# Designing a minibinder against a DUF1934 protein

The target is a DUF1934 domain-containing protein from Eubacteriales.

Target sequence: MEENVKISIVGMQESADGDAVEMITTGQYREKDGKLYLSYIDNLLDTENPVKTLIKADGDLVSIIRYGQKNTHLLFEKGVSHIVPYETPFGYMEVISHTQDVSLTPLEGGFDLKIDYQIELNRSDLGRNQLHVVAVPLKKDGSV

Starting binder: RKFIELFLKIFRIFYENMERYFEKNGKSKEFREKRKEILKELLYYPLDFFLLVFGSSSFKRRR

Predicted structure:
Amino acid sequence: MEENVKISIVGMQESADGDAVEMITTGQYREKDGKLYLSYIDNLLDTENPVKTLIKADGDLVSIIRYGQKNTHLLFEKGVSHIVPYETPFGYMEVISHTQDVSLTPLEGGFDLKIDYQIELNRSDLGRNQLHVVAVPLKKDGSV
Amino acid sequence: RKFIELFLKIFRIFYENMERYFEKNGKSKEFREKRKEILKELLYYPLDFFLLVFGSSSFKRRR
Repeated sequence: MEENVKISIVGMQESADGDAVEMITTGQYREKDGKLYLSYIDNLLDTENPVKTLIKADGDLVSIIRYGQKNTHLLFEKGVSHIVPYETPFGYMEVISHTQDVSLTPLEGGFDLKIDYQIELNRSDLGRNQLHVVAVPLKKDGSV
Repeated sequence: RKFIELFLKIFRIFYENMERYFEKNGKSKEFREKRKEILKELLYYPLDFFLLVFGSSSFKRRR
């Protein structure tokens, strides 16, 4: 059963000290077969084609999947580098994630996730980042 | 400010990839002549990549 959650997403670029941007949204949270799933949608790029993002935590492996014009699947696993394609109408580019750490703390009806990583795009270094995602339940007002 | 510098770096990488694509397909002249239109239609991809990699959802429209 999916639950409505409030989602806080904070991205921190190492070179942008002191300028963390917090993003608040709502979405759906589910636990199944020992795995944690968090999803949310946005229509920032195209109001007629909303984009869904899925964050899946499977033990030490975290996947972030964005269902845009093409689906892109980022993988994060402590001490591991993954190469994934980012596809466009003018070919694909290589995205390399170098994961330094993944910290997942289960919460009641949610989780607290931190990922410390570095990204390359077509072998160009985009720097080191930390992503902090917190999902907590939304309660209906008026419950006794 | 620093997010803008990062985005411009990403955009340049996408732009260079587009140039190579048009060049390999014998369409360099078309790209130069229609640059503004092509870039406007393709701006989606560097923005989508930025949202994916840095986890930003700040551009929600239902605020």

All structures and binding effects here come from computed predictions, and none is measured.

## Mutant 1

Problem: We mutate the binder's phenylalanine 3 to asparagine, phenylalanine 54 to leucine and lysine 60 to arginine. The old residues touch target Val21, Asn129 and, lightly, Leu44, respectively. Does this undermine what the starting design, our first reference, does well?

Solution: No, predicted binding keeps pace, and the reference stays. Leu54 still meets target Asn129, while Asn3 and Arg60 only graze the target. Neither aromatic ring seems essential.

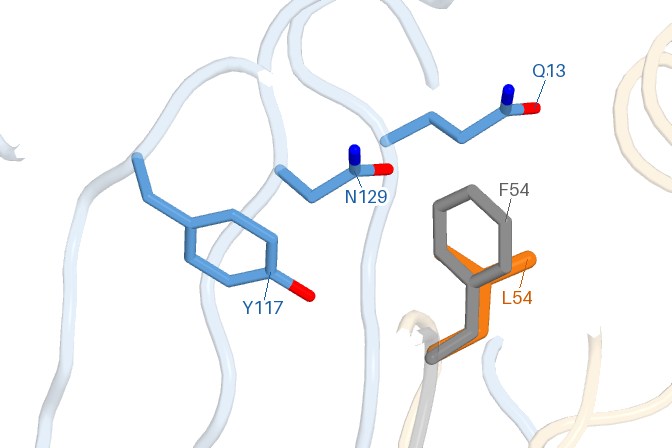
Phenylalanine 54 to leucine near target Gln13, Tyr117 and Asn129, with the old side chain gray, the new orange and target residues blue. Only one of the repeated predictions is pictured each time, with dashes for its possible hydrogen bonds; only those that persist from model to model count as bonds in the text.

## Mutant 2

Problem: Should we expect arginine 1 to methionine, with phenylalanine 54 to asparagine, to boost binding? Arg1 has no steady contact, and Phe54 rests against target Asn129.

Solution: Yes, a boost is predicted, and this becomes the reference. Met1's backbone hydrogen-bonds to target Ser15, Asn54 meets target Val21, and binder Phe3 gains target Gly11, Met12 and Asp19. A better-seated N-terminus may explain the gain, though neither mutation can claim it alone.

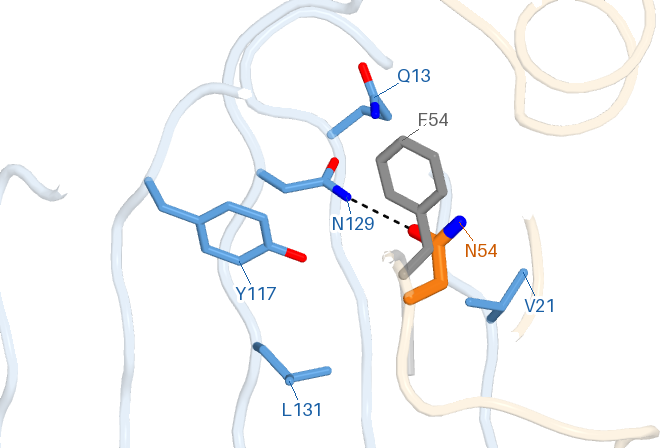
Phenylalanine 54 to asparagine, with target Val21, Tyr117 and Asn129.

## Mutant 3

Problem: Binder Ser56 brushes target Met23 and Leu44. Is binding preserved when we change serine 56 to leucine?

Solution: No, predicted binding is reduced. Leu56 reaches target Val21, but binder Phe3 loses target Gly11 and Met12. The larger side chain may shift the neighboring contacts.

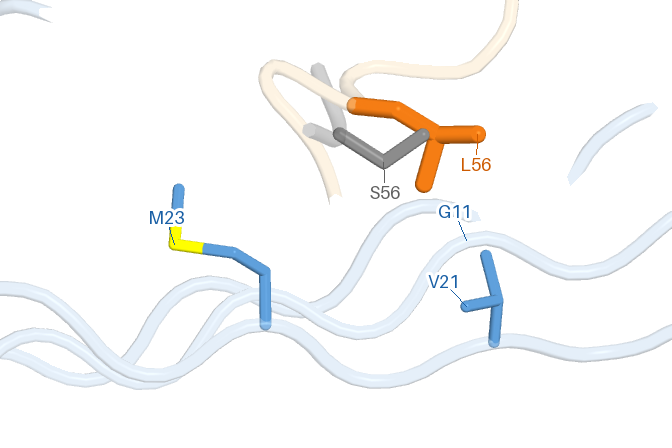
Serine 56 to leucine, with target Gly11, Val21 and Met23.

## Mutant 4

Problem: Is isoleucine 13 to glutamine, with serine 57 to tyrosine, an improvement? Ile13 lies against target Leu121 and Ser124; Ser57 skims target Glu22 and Met23.

Solution: No, predicted binding is neither better nor worse, so the reference stays. Gln13 keeps both partners, and Tyr57 hydrogen-bonds to target Leu44's backbone. Binder Phe3 loses target Gly11 and its bond to Asp19, so gains and losses may cancel.

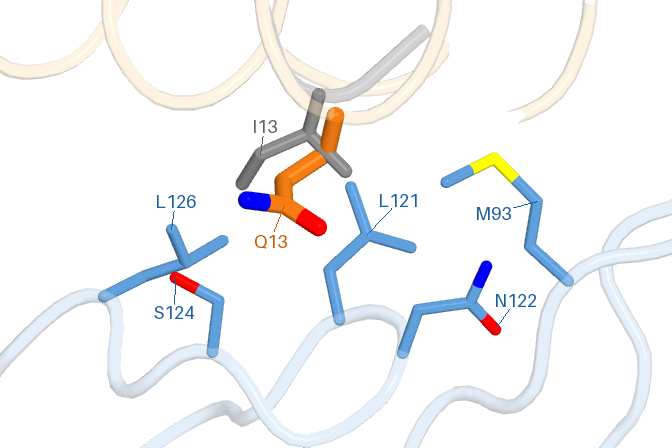
Isoleucine 13 to glutamine, with target Leu121, Ser124 and Leu126.

## Mutant 5

Problem: Consider asparagine 54 to aspartate, where Asn54 touches target Val21. Does it raise, lower or preserve binding?

Solution: It lowers predicted binding. Asp54 meets target Gly11 instead, and binder Phe3 loses its backbone bond to target Asp19. The shape hardly changes, so the likely cost is shielding a charge from water without a compensating partner.

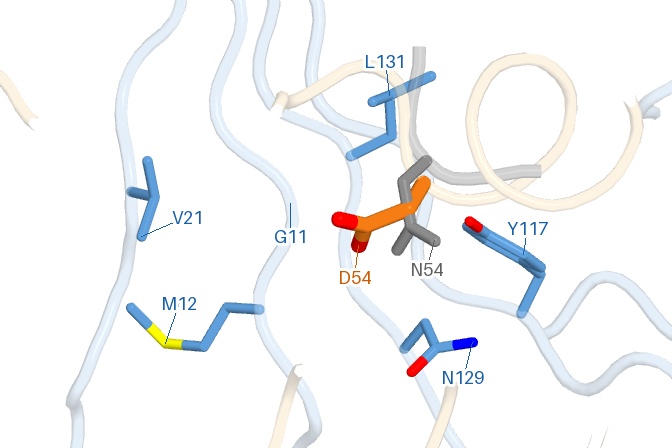
Asparagine 54 to aspartate, with target Gly11, Val21 and Leu131.

## Mutant 6

Problem: Binder Phe3 lies across target Gly11 to Gln13 and Asp19 to Val21, with a backbone bond to Asp19. Does phenylalanine 3 to glutamine undermine this interface?

Solution: No, it builds on it in the prediction, and becomes the reference. Gln3 keeps the Asp19 bond and adds one to target Gly11's backbone, while binder Met1 gains target Asp17 and Leu126. Glutamine's amide can satisfy an exposed backbone group as phenylalanine cannot, which probably anchors the N-terminus.

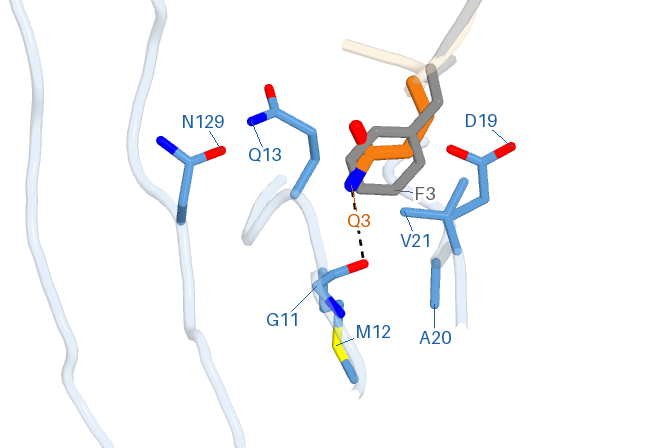
Phenylalanine 3 to glutamine, with target Gly11, Asp19 and Val21.

## Mutant 7

Problem: Should we expect a boost from methionine 18 to isoleucine and glycine 55 to leucine? Met18 touches target Phe90, and Gly55's backbone hydrogen-bonds to target Tyr40.

Solution: No, expect a decline. Ile18 keeps Phe90, while Leu55 trades the Tyr40 bond for target Ile9, Ile64 and Leu131. Binder Gln3 also loses its bond to target Gly11. The new hydrophobic contacts may not repay the lost hydrogen bonds.

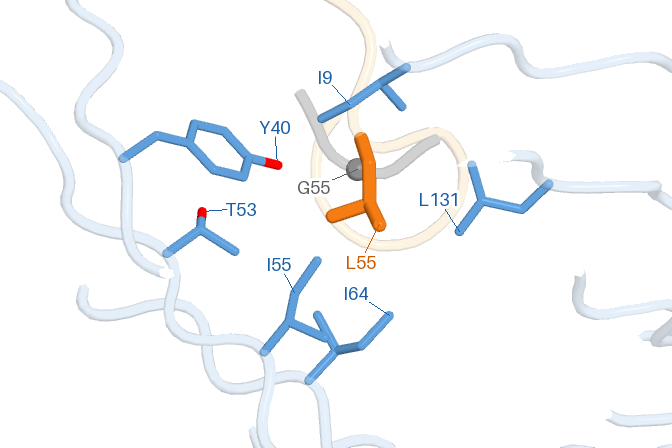
Glycine 55 to leucine, with target Ile9, Tyr40, Ile64 and Leu131.

## Mutant 8

Problem: Is binding preserved with lysine 2 to threonine, valine 53 to isoleucine and glycine 55 to leucine? Lys2 touches target Asp19 and bonds to Asp17's backbone; the backbones of Val53 and Gly55 bond to target Tyr117 and Tyr40, respectively.

Solution: No, predicted binding is reduced. Ile53 adds target Ile119 and Asn129, but Thr2 only grazes Asp19. Leu55 again gives up Tyr40, and binder Ser56 loses target Asp42, suggesting a displaced loop.

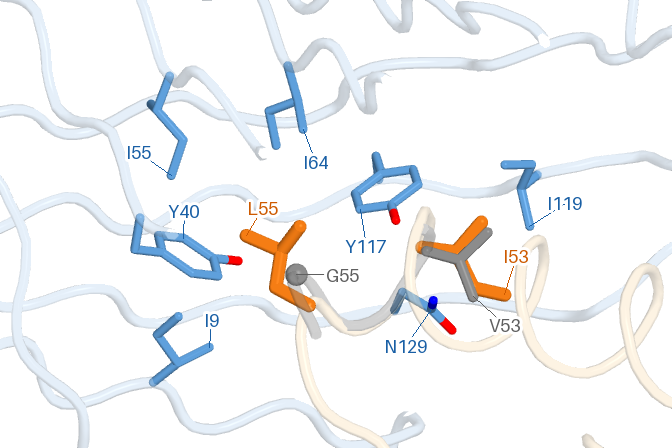
Glycine 55 to leucine and valine 53 to isoleucine, with target Ile9, Tyr40 and Tyr117.

## Mutant 9

Problem: Do glutamine 3 to tyrosine, serine 57 to valine and arginine 61 to glutamate improve binding? Gln3 and Ser57 both hydrogen-bond to target Gly11's backbone; Arg61 has no steady contact.

Solution: No, a regression is predicted. Tyr3 bonds to the backbone of target Gly11 and Met12 but loses Asp19, Val57 keeps only target Val21, and Glu61 stays free. Binder Met1 loses its hold too, so both ends of the chain may be loosening.

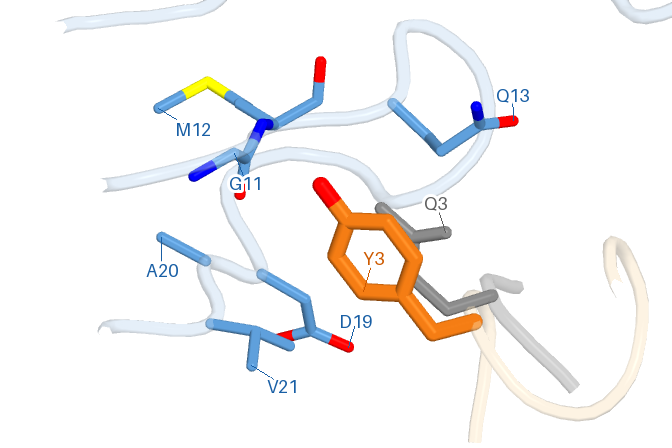
Glutamine 3 to tyrosine, with target Gly11, Met12 and Asp19.

## Mutant 10

Problem: Consider methionine 18 to leucine and asparagine 54 to leucine, at residues touching target Phe90 and Val21, respectively. Does binding rise, fall or hold?

Solution: It falls in the prediction. Leu18 keeps Phe90, but Leu54 makes only glancing contacts, and binder Met1 loses target Asp17 and Leu126. Added hydrophobicity apparently finds no snug fit at 54, though either mutation could be responsible.

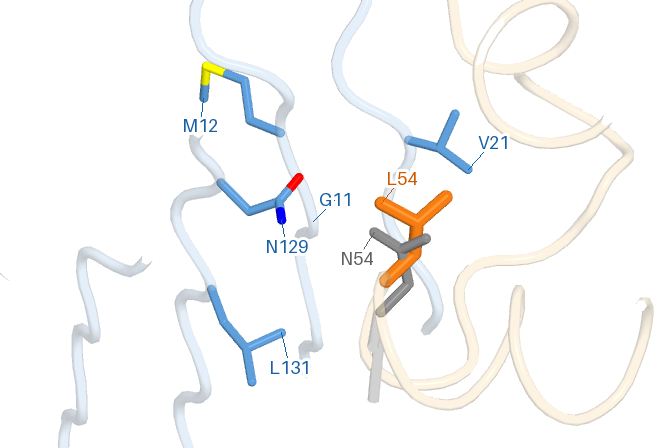
Asparagine 54 to leucine, with target Gly11, Val21, Asn129 and Leu131.

## Mutant 11

Problem: Binder Leu52 sits against target Arg66, Thr72 and Leu74, and Ser56 now hydrogen-bonds to target Asp42 and Arg66. Do leucine 52 to phenylalanine and serine 56 to leucine undermine the reference?

Solution: Yes, they undermine its predicted binding. Phe52 keeps the same partners, whereas Leu56 merely brushes target Ile9. Losing serine's hydroxyl, and its bonds to that charged pair, is the likelier cause.

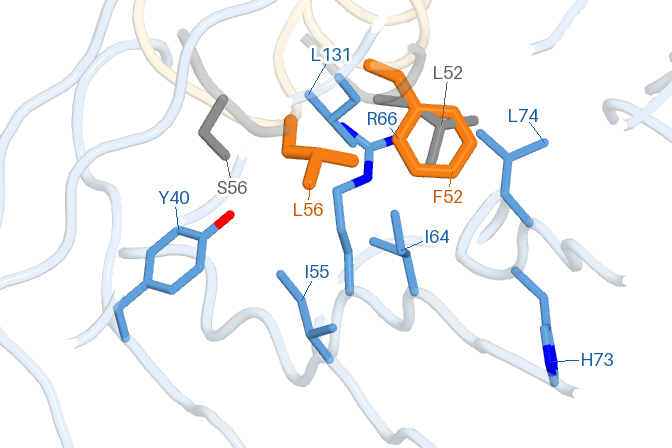
Serine 56 to leucine and leucine 52 to phenylalanine, with target Tyr40, Arg66 and Leu74.

## Mutant 12

Problem: Should we expect a boost from lysine 2 to threonine, valine 53 to isoleucine and glycine 55 to valine? The old residues bond to target Asp17, Tyr117 and Tyr40, respectively.

Solution: No, expect a steep decline. Ile53 keeps its bond, Thr2 loses its own, and Val55 trades Tyr40 for target Ile9 and Met23. Only position 55 differs from mutant 8, so valine's branching beside the backbone may suit this loop even less than leucine does.

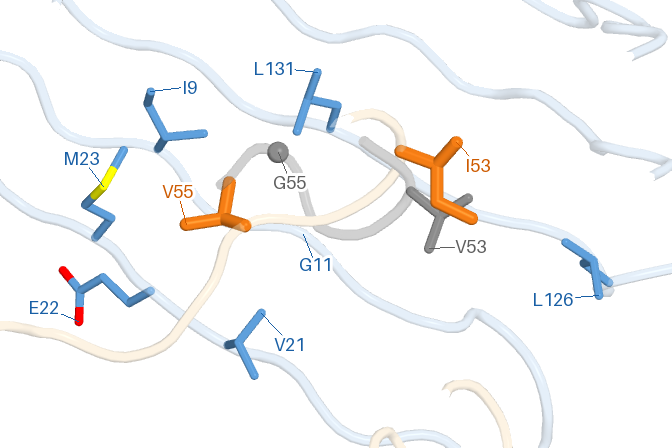
Glycine 55 to valine and valine 53 to isoleucine, with the old binder overlaid on the new pose near target Ile9, Val21 and Met23.

## Mutant 13

Problem: Is binding preserved with glycine 55 to threonine alone, at the residue whose backbone bonds to target Tyr40?

Solution: No, predicted binding is reduced. Thr55 loses that bond and only skims its neighbors. Leucine, valine and threonine all forfeit the bond, suggesting that it depends on glycine's small size or backbone freedom.

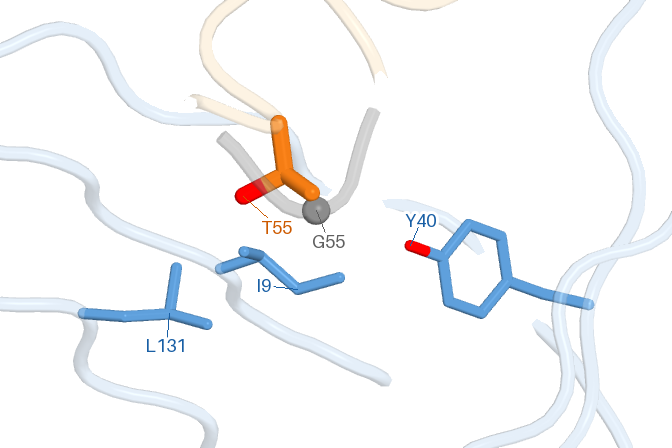
Glycine 55 to threonine, with target Ile9, Tyr40 and Leu131.

## Mutant 14

Problem: Do glutamate 30 to leucine, serine 56 to asparagine and serine 58 to alanine bring an improvement? Glu30 has no steady contact, Ser56 bonds to target Asp42 and Arg66, and Ser58 grazes target Val21, Glu22 and Leu44.

Solution: No, a regression is predicted. Leu30 stays clear of the target, and Ala58 makes little contact. Asn56 keeps Asp42 but loses Arg66, hinting that size matters here as well as polarity.

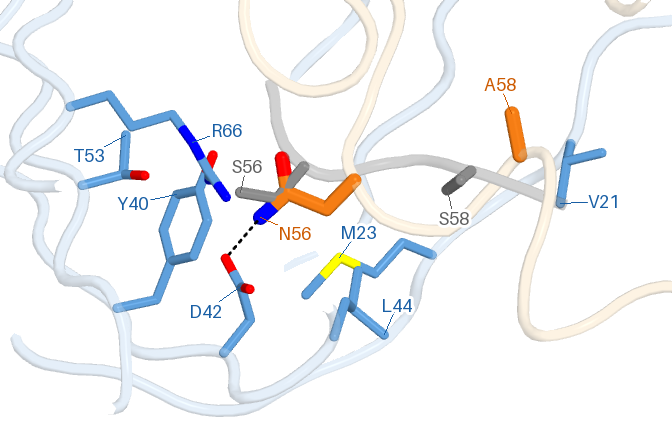
Serine 56 to asparagine and serine 58 to alanine, with target Val21, Asp42 and Arg66.

## Mutant 15

Problem: Consider glutamine 3 to leucine, isoleucine 10 to valine and tyrosine 45 to methionine. Gln3 bonds to target Gly11 and Asp19, Ile10 touches target Leu126, and Tyr45 covers target Gln69, Tyr86, Thr88 and Pro89. Does binding rise, fall or hold?

Solution: It falls sharply in the prediction. Val10 keeps Leu126, but Leu3 loses the Gly11 bond, and Met45 loses Gln69 and Tyr86. Weakening two separate patches may explain the large drop.

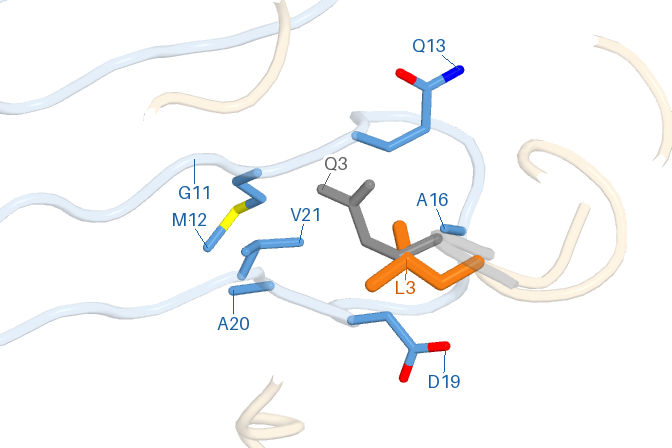
Glutamine 3 to leucine, with target Gly11, Asp19 and Val21.

## Mutant 16

Problem: Do glutamate 5 to tyrosine, phenylalanine 49 to tryptophan and serine 58 to alanine undermine the reference? Glu5 sits near the like-charged target Asp17, Phe49 nestles among target Tyr86, Val95, Leu121 and Leu126, and Ser58 makes only light contact.

Solution: Yes, they severely undermine predicted binding. Tyr5 has no steady contact, and Ala58 remains peripheral. Trp49 adds target Thr72 and a hydrogen bond to Tyr86, but both it and binder Met1 lose Leu126. The larger ring may pry the binder out of position, though it is not tested alone.

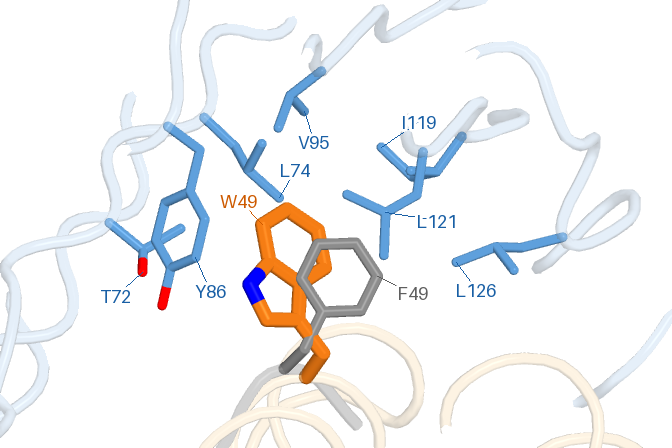
Phenylalanine 49 to tryptophan, with target Tyr86, Val95, Leu121 and Leu126.

## Mutant 17

Problem: Should we expect a boost from glutamine 3 to asparagine, serine 56 to leucine and serine 58 to glycine? Gln3 bonds to target Gly11 and Asp19, Ser56 bonds to target Asp42 and Arg66, and Ser58 brushes the surface.

Solution: No, expect a large decline. The shorter Asn3 bonds to target Gln13 instead, Leu56 touches Asp42 without hydrogen bonding, and Gly58 only grazes target Val21. Losing both polar anchors together is the likely cost.

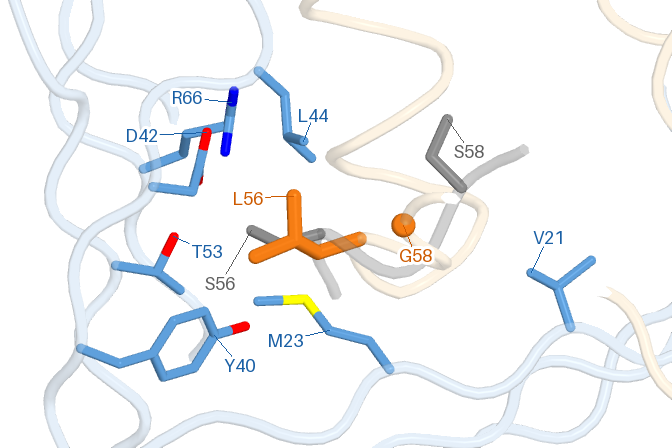
Serine 56 to leucine and serine 58 to glycine, with target Met23, Asp42 and Arg66.

## Mutant 18

Problem: Is binding preserved with asparagine 17 to histidine, methionine 18 to isoleucine and glutamate 41 to isoleucine? Asn17 touches target Met93, Met18 touches target Phe90, and Glu41 has no steady contact.

Solution: It is predicted to be preserved and improved, giving a new reference. His17 keeps Met93 and hydrogen-bonds to target Asn122 and Phe90's backbone. Ile18 keeps Phe90, and Ile41 reaches target Pro89 and Phe90. Together they probably grip this hydrophobic loop more fully, but their shares cannot be separated.

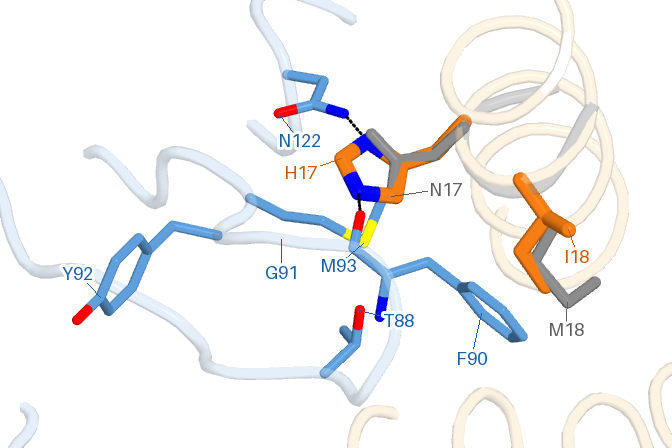
Asparagine 17 to histidine and methionine 18 to isoleucine, with target Phe90, Met93 and Asn122.

## Mutant 19

Problem: Binder Asp48 touches target Leu45, forms a salt bridge with Arg66 and hydrogen-bonds to Tyr86. Is aspartate 48 to glutamine an improvement?

Solution: No, a regression is predicted. Gln48 keeps only Leu45, and binder Tyr44 and Tyr45 lose target Gln69. A longer, neutral amide apparently cannot replace the short carboxylate.

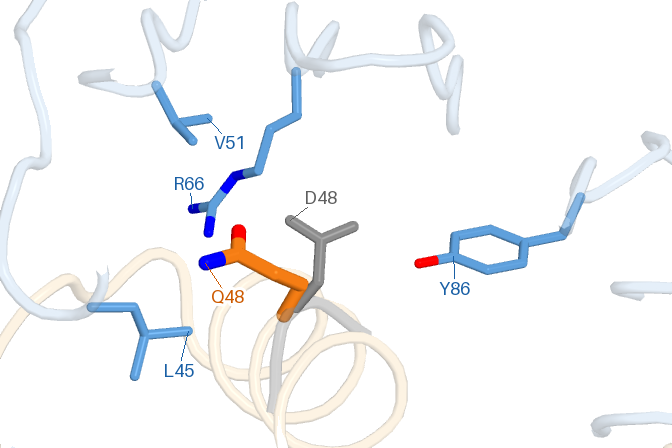
Aspartate 48 to glutamine, with target Leu45, Arg66 and Tyr86.

## What the target wants

Mutant 18 is the best design, with far better predicted binding than the start. It carries Met1 and Asn54 from mutant 2, Gln3 from mutant 6, and its own His17, Ile18 and Ile41.

Final sequence: MKQIELFLKIFRIFYEHIERYFEKNGKSKEFREKRKEILKILLYYPLDFFLLVNGSSSFKRRR

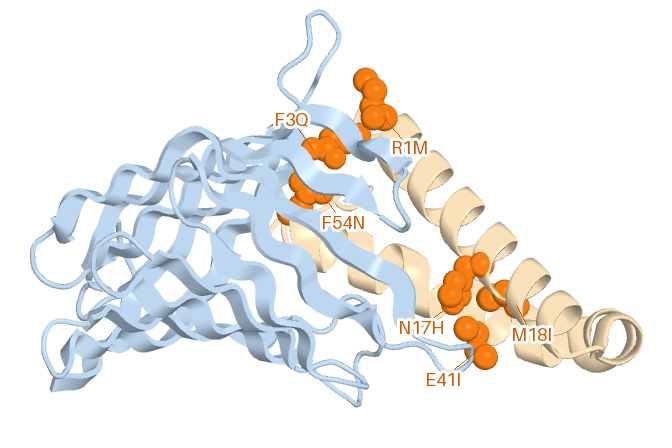
The final complex, with the target pale blue, the binder pale orange and side chains that differ from the start as orange spheres.

The predictions favor a hydrophobic center, with binder Phe14, Tyr45, Phe49 and Leu52 around target Tyr86, and binder Leu6 and Ile10 against target Leu126. At the target's Phe90 loop, they favor nonpolar side chains at binder positions 18 and 41, combined with a hydrogen-bonding histidine at 17.

Around that center, they favor well-sized polar residues in the binder: glutamine at 3 for the backbone of target Gly11, aspartate at 48 for target Arg66 and Tyr86, and serine at 56 for target Asp42 and Arg66. Position 54 does best with neutral asparagine, and 55 with glycine, whose backbone reaches target Tyr40.

They disfavor a negative charge at 54, loss of the charge at 48, extra bulk at 55 or 56 and, less certainly, tryptophan at 49 or methionine at 45. Trading an existing hydrogen bond for more hydrophobic contact repeatedly accompanies weaker predicted binding.